# Minibinder contacts on a Pluralibacter YmgB/AriR family protein

An arginine stands in the middle of this site, with an acidic residue one helical turn away on either side. It belongs to the target, a biofilm development regulator of the YmgB/AriR family from Pluralibacter. Every structure here is computed, and every binding outcome is inferred from those structures rather than measured.

Target sequence: MMLSLNNAVKMSEQLNNSGFYSSIADKNLVSYFFNSGSRFEDEKLILGAAVRNILALGRSVTNKNLIVSLLTMLECSSDDVVSADIIRHTLEIVVQYTHDDL

Starting 94-residue minibinder: SYKEYLMDRLKLMYKIYRKGGISKEEYKKLLQNVLNEAKAMINMPEEKLKELIEDIDKEYKEKSPDNYYEYSFEEIKGNKEILKMVKDFIKKYQ

This is the structural model for those sequences.
Amino acid sequence: MMLSLNNAVKMSEQLNNSGFYSSIADKNLVSYFFNSGSRFEDEKLILGAAVRNILALGRSVTNKNLIVSLLTMLECSSDDVVSADIIRHTLEIVVQYTHDDL
Amino acid sequence: SYKEYLMDRLKLMYKIYRKGGISKEEYKKLLQNVLNEAKAMINMPEEKLKELIEDIDKEYKEKSPDNYYEYSFEEIKGNKEILKMVKDFIKKYQ
């Protein structure tokens, strides 16, 4: 069975985002997302977009910078409840791996 | 439910604030945005709200069935208890 053009484009986008994921400082966070198989497919795309935005600003991809980027995306998605929920779920995962009660 | 969605969102913003991820001013703005969203939702005209709920249900079943919040028109339309819940959270946790 041949892959559709849309599937090939989506797979290409995931591969490009995977290249950006090497920039994420918290390797346990990366491992959690990529050991989950297809479970978090949309959340991985959201995470990759956040990483790209941080790198475009010339910043390091720390969990704090991921949180700020994801919050911005969440607040811009107020008219799209399902997209906002996917972004919120991505953000909750990052927050859970962010241990900074200091 | 819509109340559960809002509460999960409010709790997340509090957690981010307590971890030092955002300033108090940014935190207060995020909380006010949730209240404004809730106000818009409960005041939405009846037919628009019913249409929105149907669209949300369809999209959830397609994209994210494991994280489904079931919304009902009767819970949301004109329900000022939703606003009270959000205002009470803001008063307690700002």

Each round applies one or more swaps to the parent, the best design so far. Swaps are always in the binder, and target residues are identified as such.

## The hydrophobic patch and the acidic edge

Round 1 makes p.Ile16Leu in helix 1, and the variant is predicted to bind far more weakly. Ile16 nestles among target Ile67, Leu71, Leu91 and Val95, whereas the leucine variant has no reliable placement. Both side chains are hydrophobic and of equal size, so this patch probably cares where the chain branches.

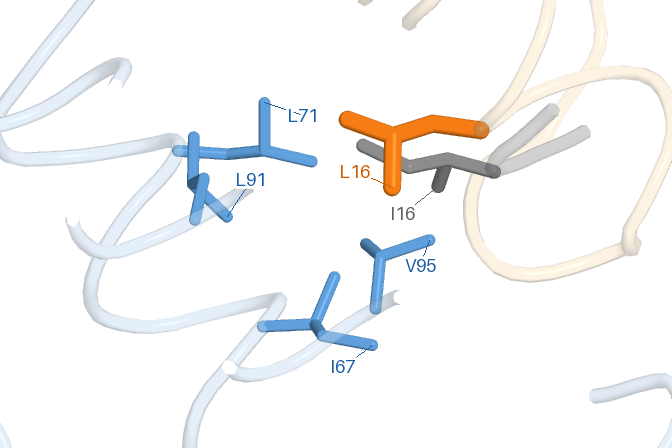
The p.Ile16Leu swap beside target Ile67, Leu71, Leu91 and Val95, with the old side chain gray, the new one orange and target residues blue. In every panel, a dashed line is a polar contact in that particular model; some don't hold up in repeat predictions, and the text doesn't count them.

In round 2, p.Glu59Arg in helix 3 is predicted to boost binding greatly. Glu59 holds a negative charge near target Asp80. Arginine turns that likely repulsion into a salt bridge and still rests against target Val82, which plausibly explains the gain. Elsewhere, Lys19 shifts its packing from target Asp100 to target Leu102. This variant becomes the parent.

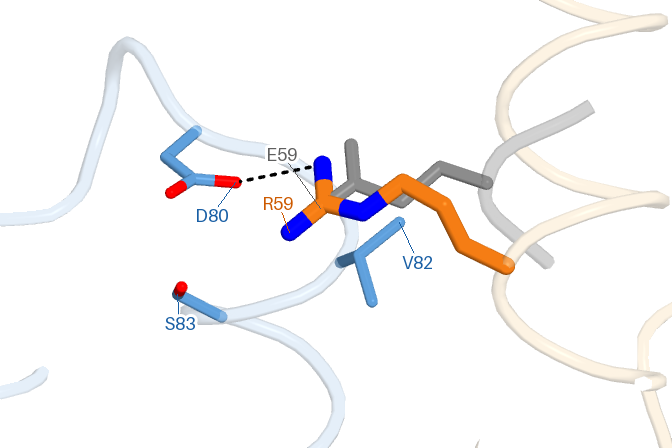
The p.Glu59Arg swap with target Asp80, Val82 and Ser83.

Round 3 combines p.Arg59Lys/p.Tyr60Leu/p.Asp66Gly and is predicted to diminish binding sharply. In the parent, Arg59 pairs with target Asp80, Tyr60 hydrogen-bonds to target Asp85, and loop residue Asp66 pairs with target Arg39. Lysine keeps its charge, but leucine lacks the hydroxyl and glycine the carboxylate. With no dependable model of the complex, the loss cannot be assigned to one swap.

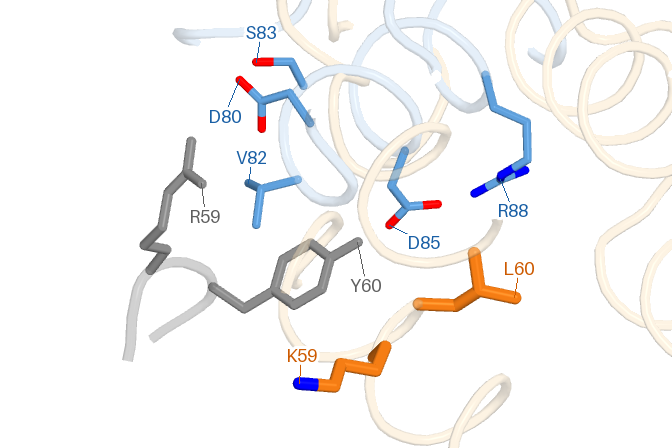
The p.Arg59Lys/p.Tyr60Leu swaps, overlaid on the parent's pose, near target Asp80, Val82 and Asp85.

With p.Tyr5Lys/p.Ile16Phe, both in helix 1, the round 4 variant is predicted to bind much more weakly. The parent's Tyr5 lies against target Asp85 and Arg88, and Ile16 occupies the hydrophobic patch. How the variant sits is uncertain. Phenylalanine may fit the patch poorly, as leucine seems to, though losing the Tyr5 ring could also matter.

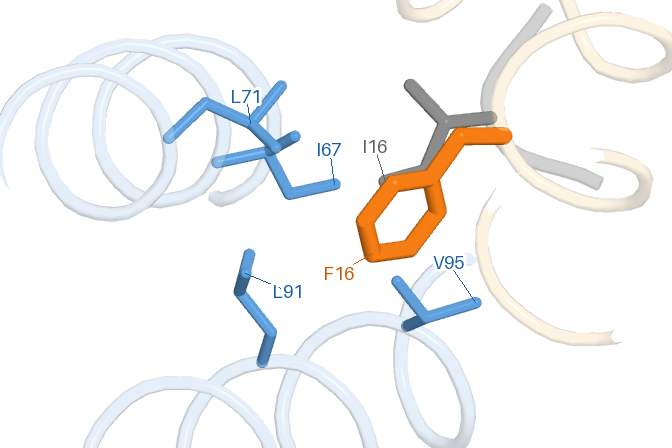
The p.Ile16Phe swap among target Ile67, Leu71, Leu91 and Val95.

Round 5 brings p.Leu12Tyr/p.Arg59Lys/p.Asp66Ala, predicted to diminish binding severely. Leu12, on helix 1, contacts the target helix bearing Leu91 and Glu92, where a tyrosine ring may be too bulky. The other swaps alter the salt-bridge partners of target Asp80 and Arg39. No convincing arrangement emerges to distinguish these explanations.

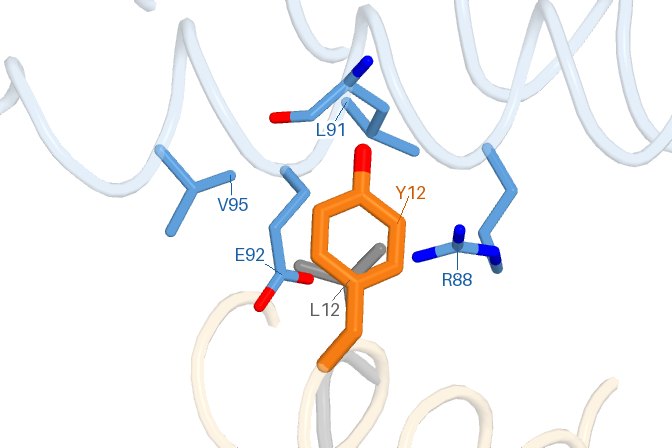
The p.Leu12Tyr swap, placed on the parent's pose, with target Arg88, Leu91, Glu92 and Val95.

The round 6 variant, p.Arg9Gln/p.Arg59Asp/p.Lys63His, is predicted to bind far more weakly. In the parent, Arg9 leans on target Arg88 and Lys63 only grazes target Asp42. Aspartate at position 59 replaces the positive partner of target Asp80 with a like charge. That is a plausible cost, but the swap is not isolated and the new contacts cannot be modelled reliably.

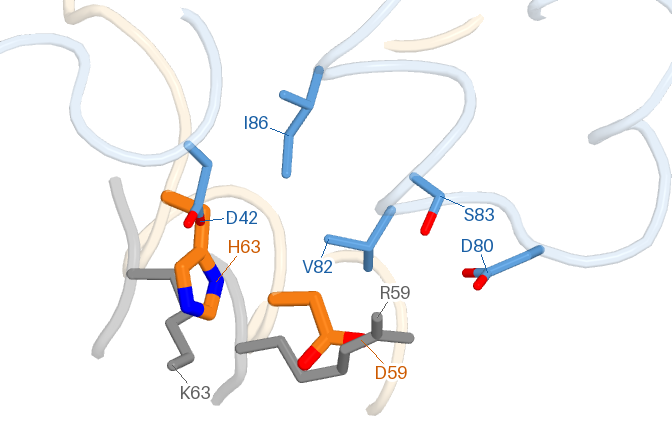
The p.Arg59Asp/p.Lys63His swaps, superposed on the parent's pose, near target Asp42, Asp80 and Val82.

## Helix 3 and the binder's loops

Round 7 introduces p.Arg18Lys/p.Leu52Lys, and the result is predicted to bind more tightly. Position 18 in helix 1 makes no lasting target contact with either residue. Nor does Leu52 in helix 3, but Lys52 reaches the backbone of target Asp79 with a hydrogen bond. A positive side chain suits this acidic loop, although the swaps are not tested separately. Asp8 also gains contact with target Arg88. Both swaps carry forward.

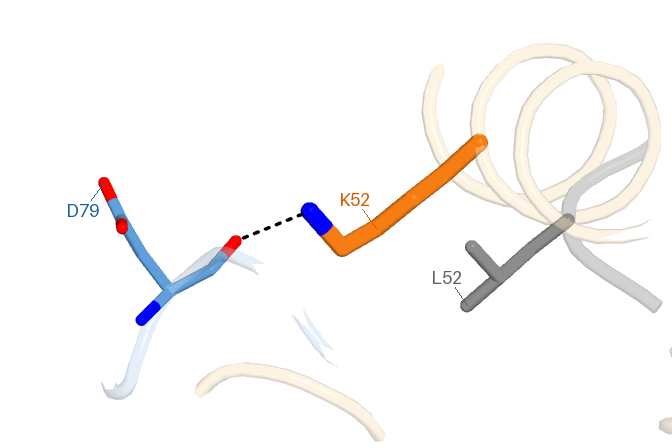
The p.Leu52Lys swap beside target Asp79.

In round 8, p.Gly21Ile/p.Arg59Glu/p.Tyr71Phe is predicted to boost binding. Loop residue Gly21 hardly reaches the target, while isoleucine settles against target Ile67 and extends the hydrophobic contact. In another loop, Phe71 lies on target Val81 as tyrosine does. Glu59 gives up the salt bridge and again faces the like charge of target Asp80. Given round 2, one or both loop swaps probably outweigh a cost at position 59. The new parent carries all three.

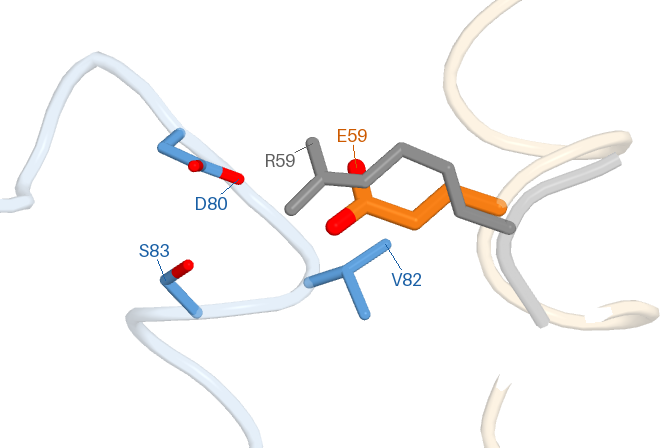
The p.Arg59Glu swap with target Asp80, Val82 and Ser83.

## Along the target's Arg88 helix

Round 9 tests p.Leu12Thr alone, and predicted binding is essentially unchanged. Leucine presses against target Arg88, Leu91 and Glu92. Threonine loses target Leu91 but hydrogen-bonds to both charged residues, while Ile16 picks up the Leu91 contact. Polar bonds and repacking appear to offset the smaller hydrophobic surface. The parent keeps Leu12.

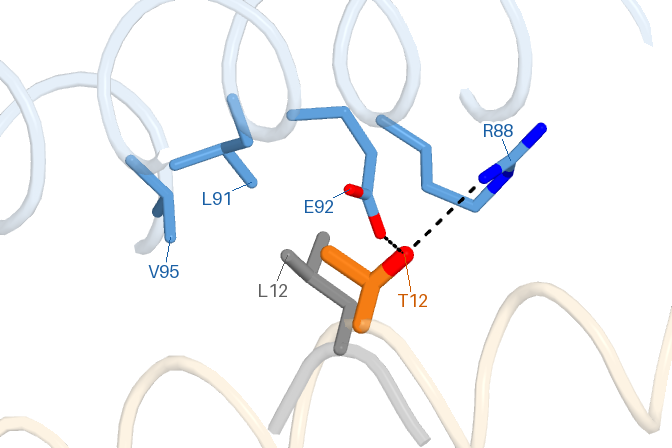
The p.Leu12Thr swap facing target Arg88, Leu91, Glu92 and Val95.

For round 10, p.Tyr5Ala/p.Lys63Asn/p.Tyr69Arg gives a design predicted to bind more weakly. Alanine loses the hold of Tyr5 on target Val81, and position 63 stays marginal. Loop residue Tyr69 rests on target Asp85 and hydrogen-bonds to target Arg88; arginine forms a salt bridge with the former but brings positive charge near the latter. Lost packing, repulsion or both may cancel the benefit of that bridge.

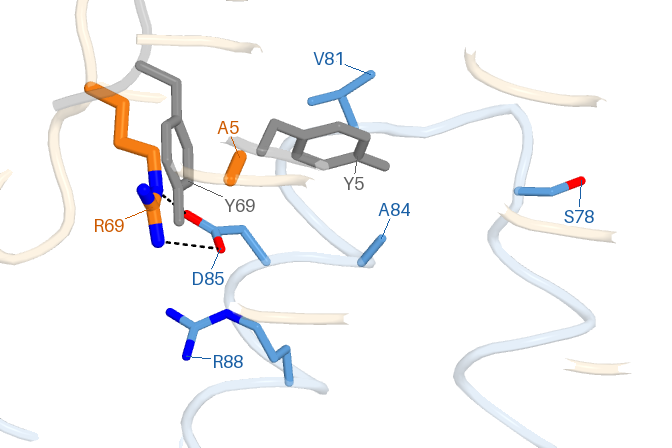
The p.Tyr5Ala/p.Tyr69Arg swaps near target Val81, Asp85 and Arg88.

Round 11, p.Arg9Pro/p.Lys52Ile/p.Glu59Gln, is predicted to diminish binding greatly. Ile52 cannot make lysine's hydrogen bond to the target Asp79 backbone, and Gln59 only skims target Val82, where glutamate packs. Pro9 gains contact with target Arg88, but proline tends to distort helices. Such distortion would fit two other losses on helix 1: the contact of Leu12 with target Arg88 and the salt bridge from Lys15 to target Glu92.

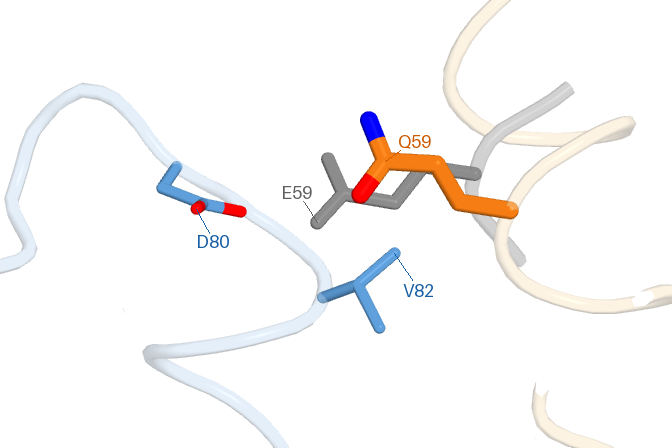
The p.Glu59Gln swap beside target Asp80 and Val82.

Carrying p.Tyr5Phe/p.Ile21Tyr/p.Tyr69Glu, the round 12 design is predicted to bind more weakly. Phe5 keeps target Val81 and adds target Ala84 and Asp85. Tyr21 spreads from target Ile67 to target Lys64, Thr98 and Asp101, and hydrogen-bonds to the target His99 backbone. Glu69, however, loses tyrosine's contacts with target Asp85 and Arg88. That loss may dominate; in any case, wider contact elsewhere does not ensure a better design.

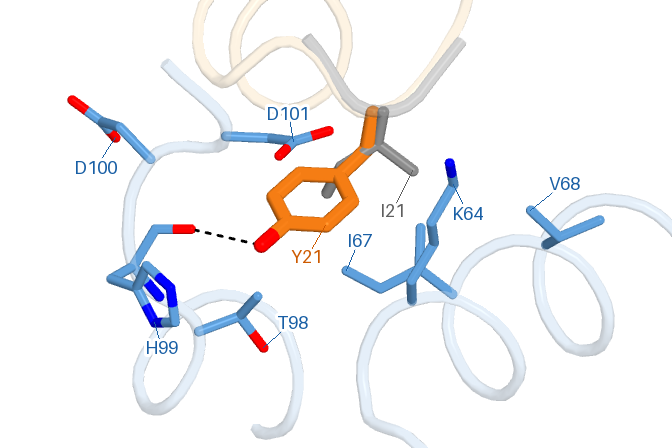
The p.Ile21Tyr swap with target Lys64, Ile67, Thr98, His99 and Asp101.

In round 13, p.Leu12Glu/p.Lys52Ala/p.Asn67Asp is predicted to diminish binding steeply. No trustworthy complex results, so the reasoning rests on the parent. Glu12 would sit beside target Glu92, Ala52 would drop the bond to target Asp79, and loop residue Asp67 would lie near target Asp85. Each swap makes the binder more negative, which probably suits this acidic surface poorly.

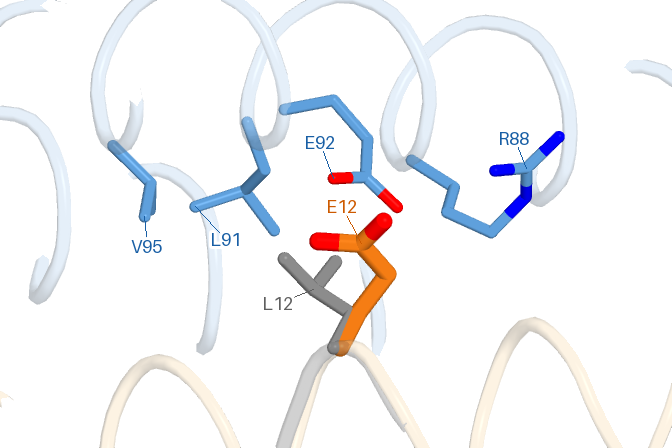
The p.Leu12Glu swap, laid over the parent's pose, with target Arg88, Leu91, Glu92 and Val95.

## The surfaces around target Leu71 and Val81

Round 14 applies p.Leu12Val/p.Ile22Tyr/p.Leu30Met, and the variant is predicted to bind more weakly. Val12 keeps the same partners as leucine. On helix 2, Met30 retains target Glu75 but lets go of target Leu71, which loop residue Tyr22 now covers. The contacts are mostly redistributed and do not clearly explain the decline.

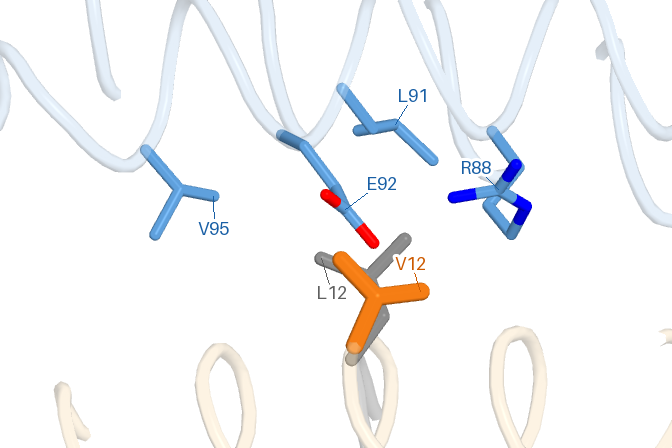
The p.Leu12Val swap against target Arg88, Leu91, Glu92 and Val95.

The round 15 swaps, p.Ile21Gly/p.Ile56Val/p.Phe71Tyr, are predicted to diminish binding by a wide margin. Glycine gives up the packing on target Ile67, while Val56 in helix 3 and Tyr71 both stay on target Val81. Position 21 shows the clearest loss, but both loop swaps from round 8 are undone together, and the shorter Val56 may contribute too.

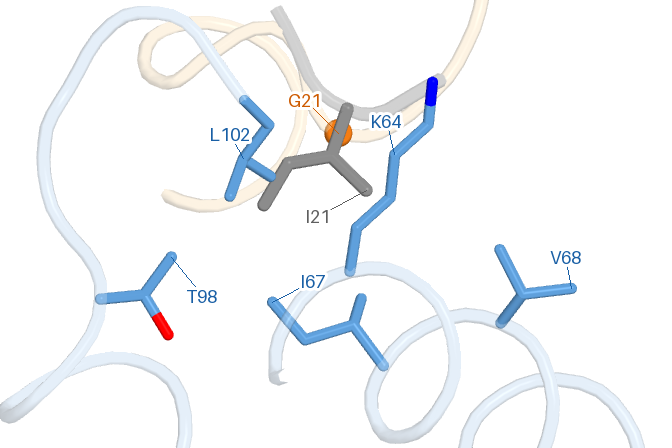
The p.Ile21Gly swap near target Lys64, Ile67, Val68, Thr98 and Leu102.

With p.Met13Leu/p.Lys39Glu/p.Ser64Met, the round 16 variant is predicted to bind about as tightly as the parent. Position 13 remains at the fringe of the interface, and position 39 stays out of it. In the loop, Ser64 has no persistent partner, whereas methionine lies across target Asp85, Ile86 and His89. The contacts do not show why this brings no net gain, and the parent is retained.

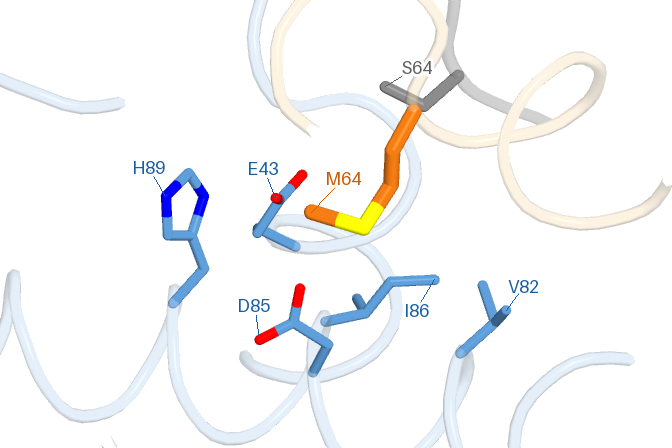
The p.Ser64Met swap with target Asp85, Ile86 and His89.

Round 17 pairs p.Met13Arg/p.Ile56Leu in a design predicted to bind much more weakly. Arg13 forms a salt bridge with target Glu75, which methionine only brushes, and Leu56 still meets target Val81. Yet Lys52 loses its bond to target Asp79, and Asp8 leaves target Arg88. Either swap might shift the binder enough to cost more than the new bridge provides.

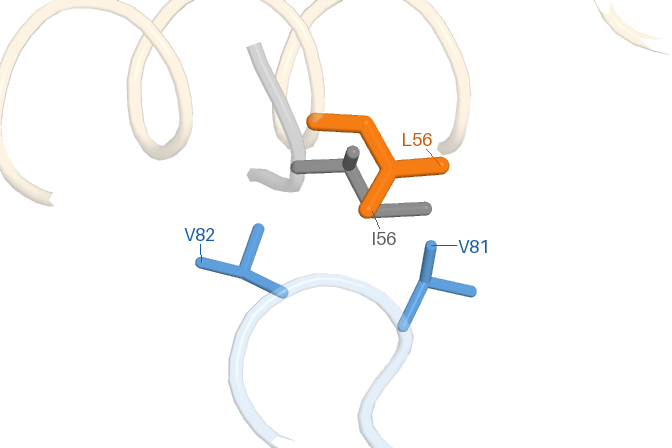
The p.Ile56Leu swap beside target Val81 and Val82.

## The interface as a whole

The best design in the series comes from round 8. It differs from the start by p.Arg18Lys/p.Gly21Ile/p.Leu52Lys/p.Tyr71Phe and is predicted to bind far more tightly, with a confidently modelled interface.

Final sequence: SYKEYLMDRLKLMYKIYKKGIISKEEYKKLLQNVLNEAKAMINMPEEKLKEKIEDIDKEYKEKSPDNYYEFSFEEIKGNKEILKMVKDFIKKYQ

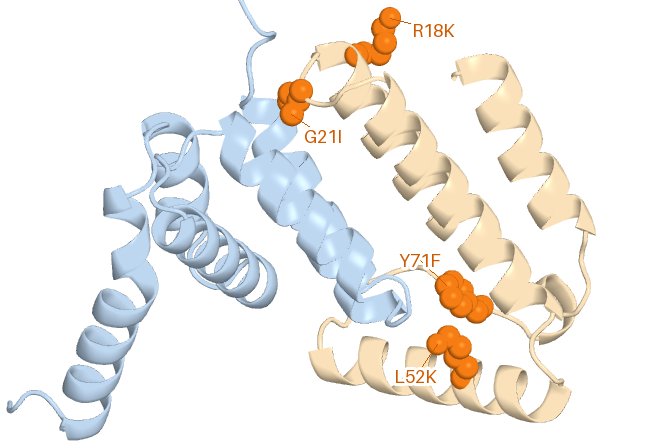
The whole final complex, with the target pale blue, the binder pale orange and side chains that differ from the start as orange spheres.

The predictions favor a binder that covers two hydrophobic areas. At the patch around target Ile67, Leu71 and Val95, they favor Ile16, flanked by Ile21 and Leu30; even leucine is a poor substitute at position 16. Around target Val81 and Val82, they favor Ile56 with aromatic rings at positions 5, 60 and 71, though that evidence comes from combined swaps. Between these areas, position 12 accepts leucine or threonine, and Tyr60 and Tyr69 offer hydrogen bonds to target Asp85 and Arg88.

At the acidic edges, the predictions lean toward positive side chains: Lys52 by target Asp79, Lys15 by target Glu92 and Lys19 by target Asp100. Arginine is strongly preferred to glutamate at position 59 when compared alone, but it is untested alongside Ile21 and Phe71.

The disfavored variants, mostly carrying several swaps, suggest avoiding proline in helix 1, glycine at position 21, altered shapes at positions 16 and 56, a bulky or acidic residue at position 12, and removal of the aromatic rings at the interface. Overall, the predictions favor keeping this packing intact over trading it for another salt bridge.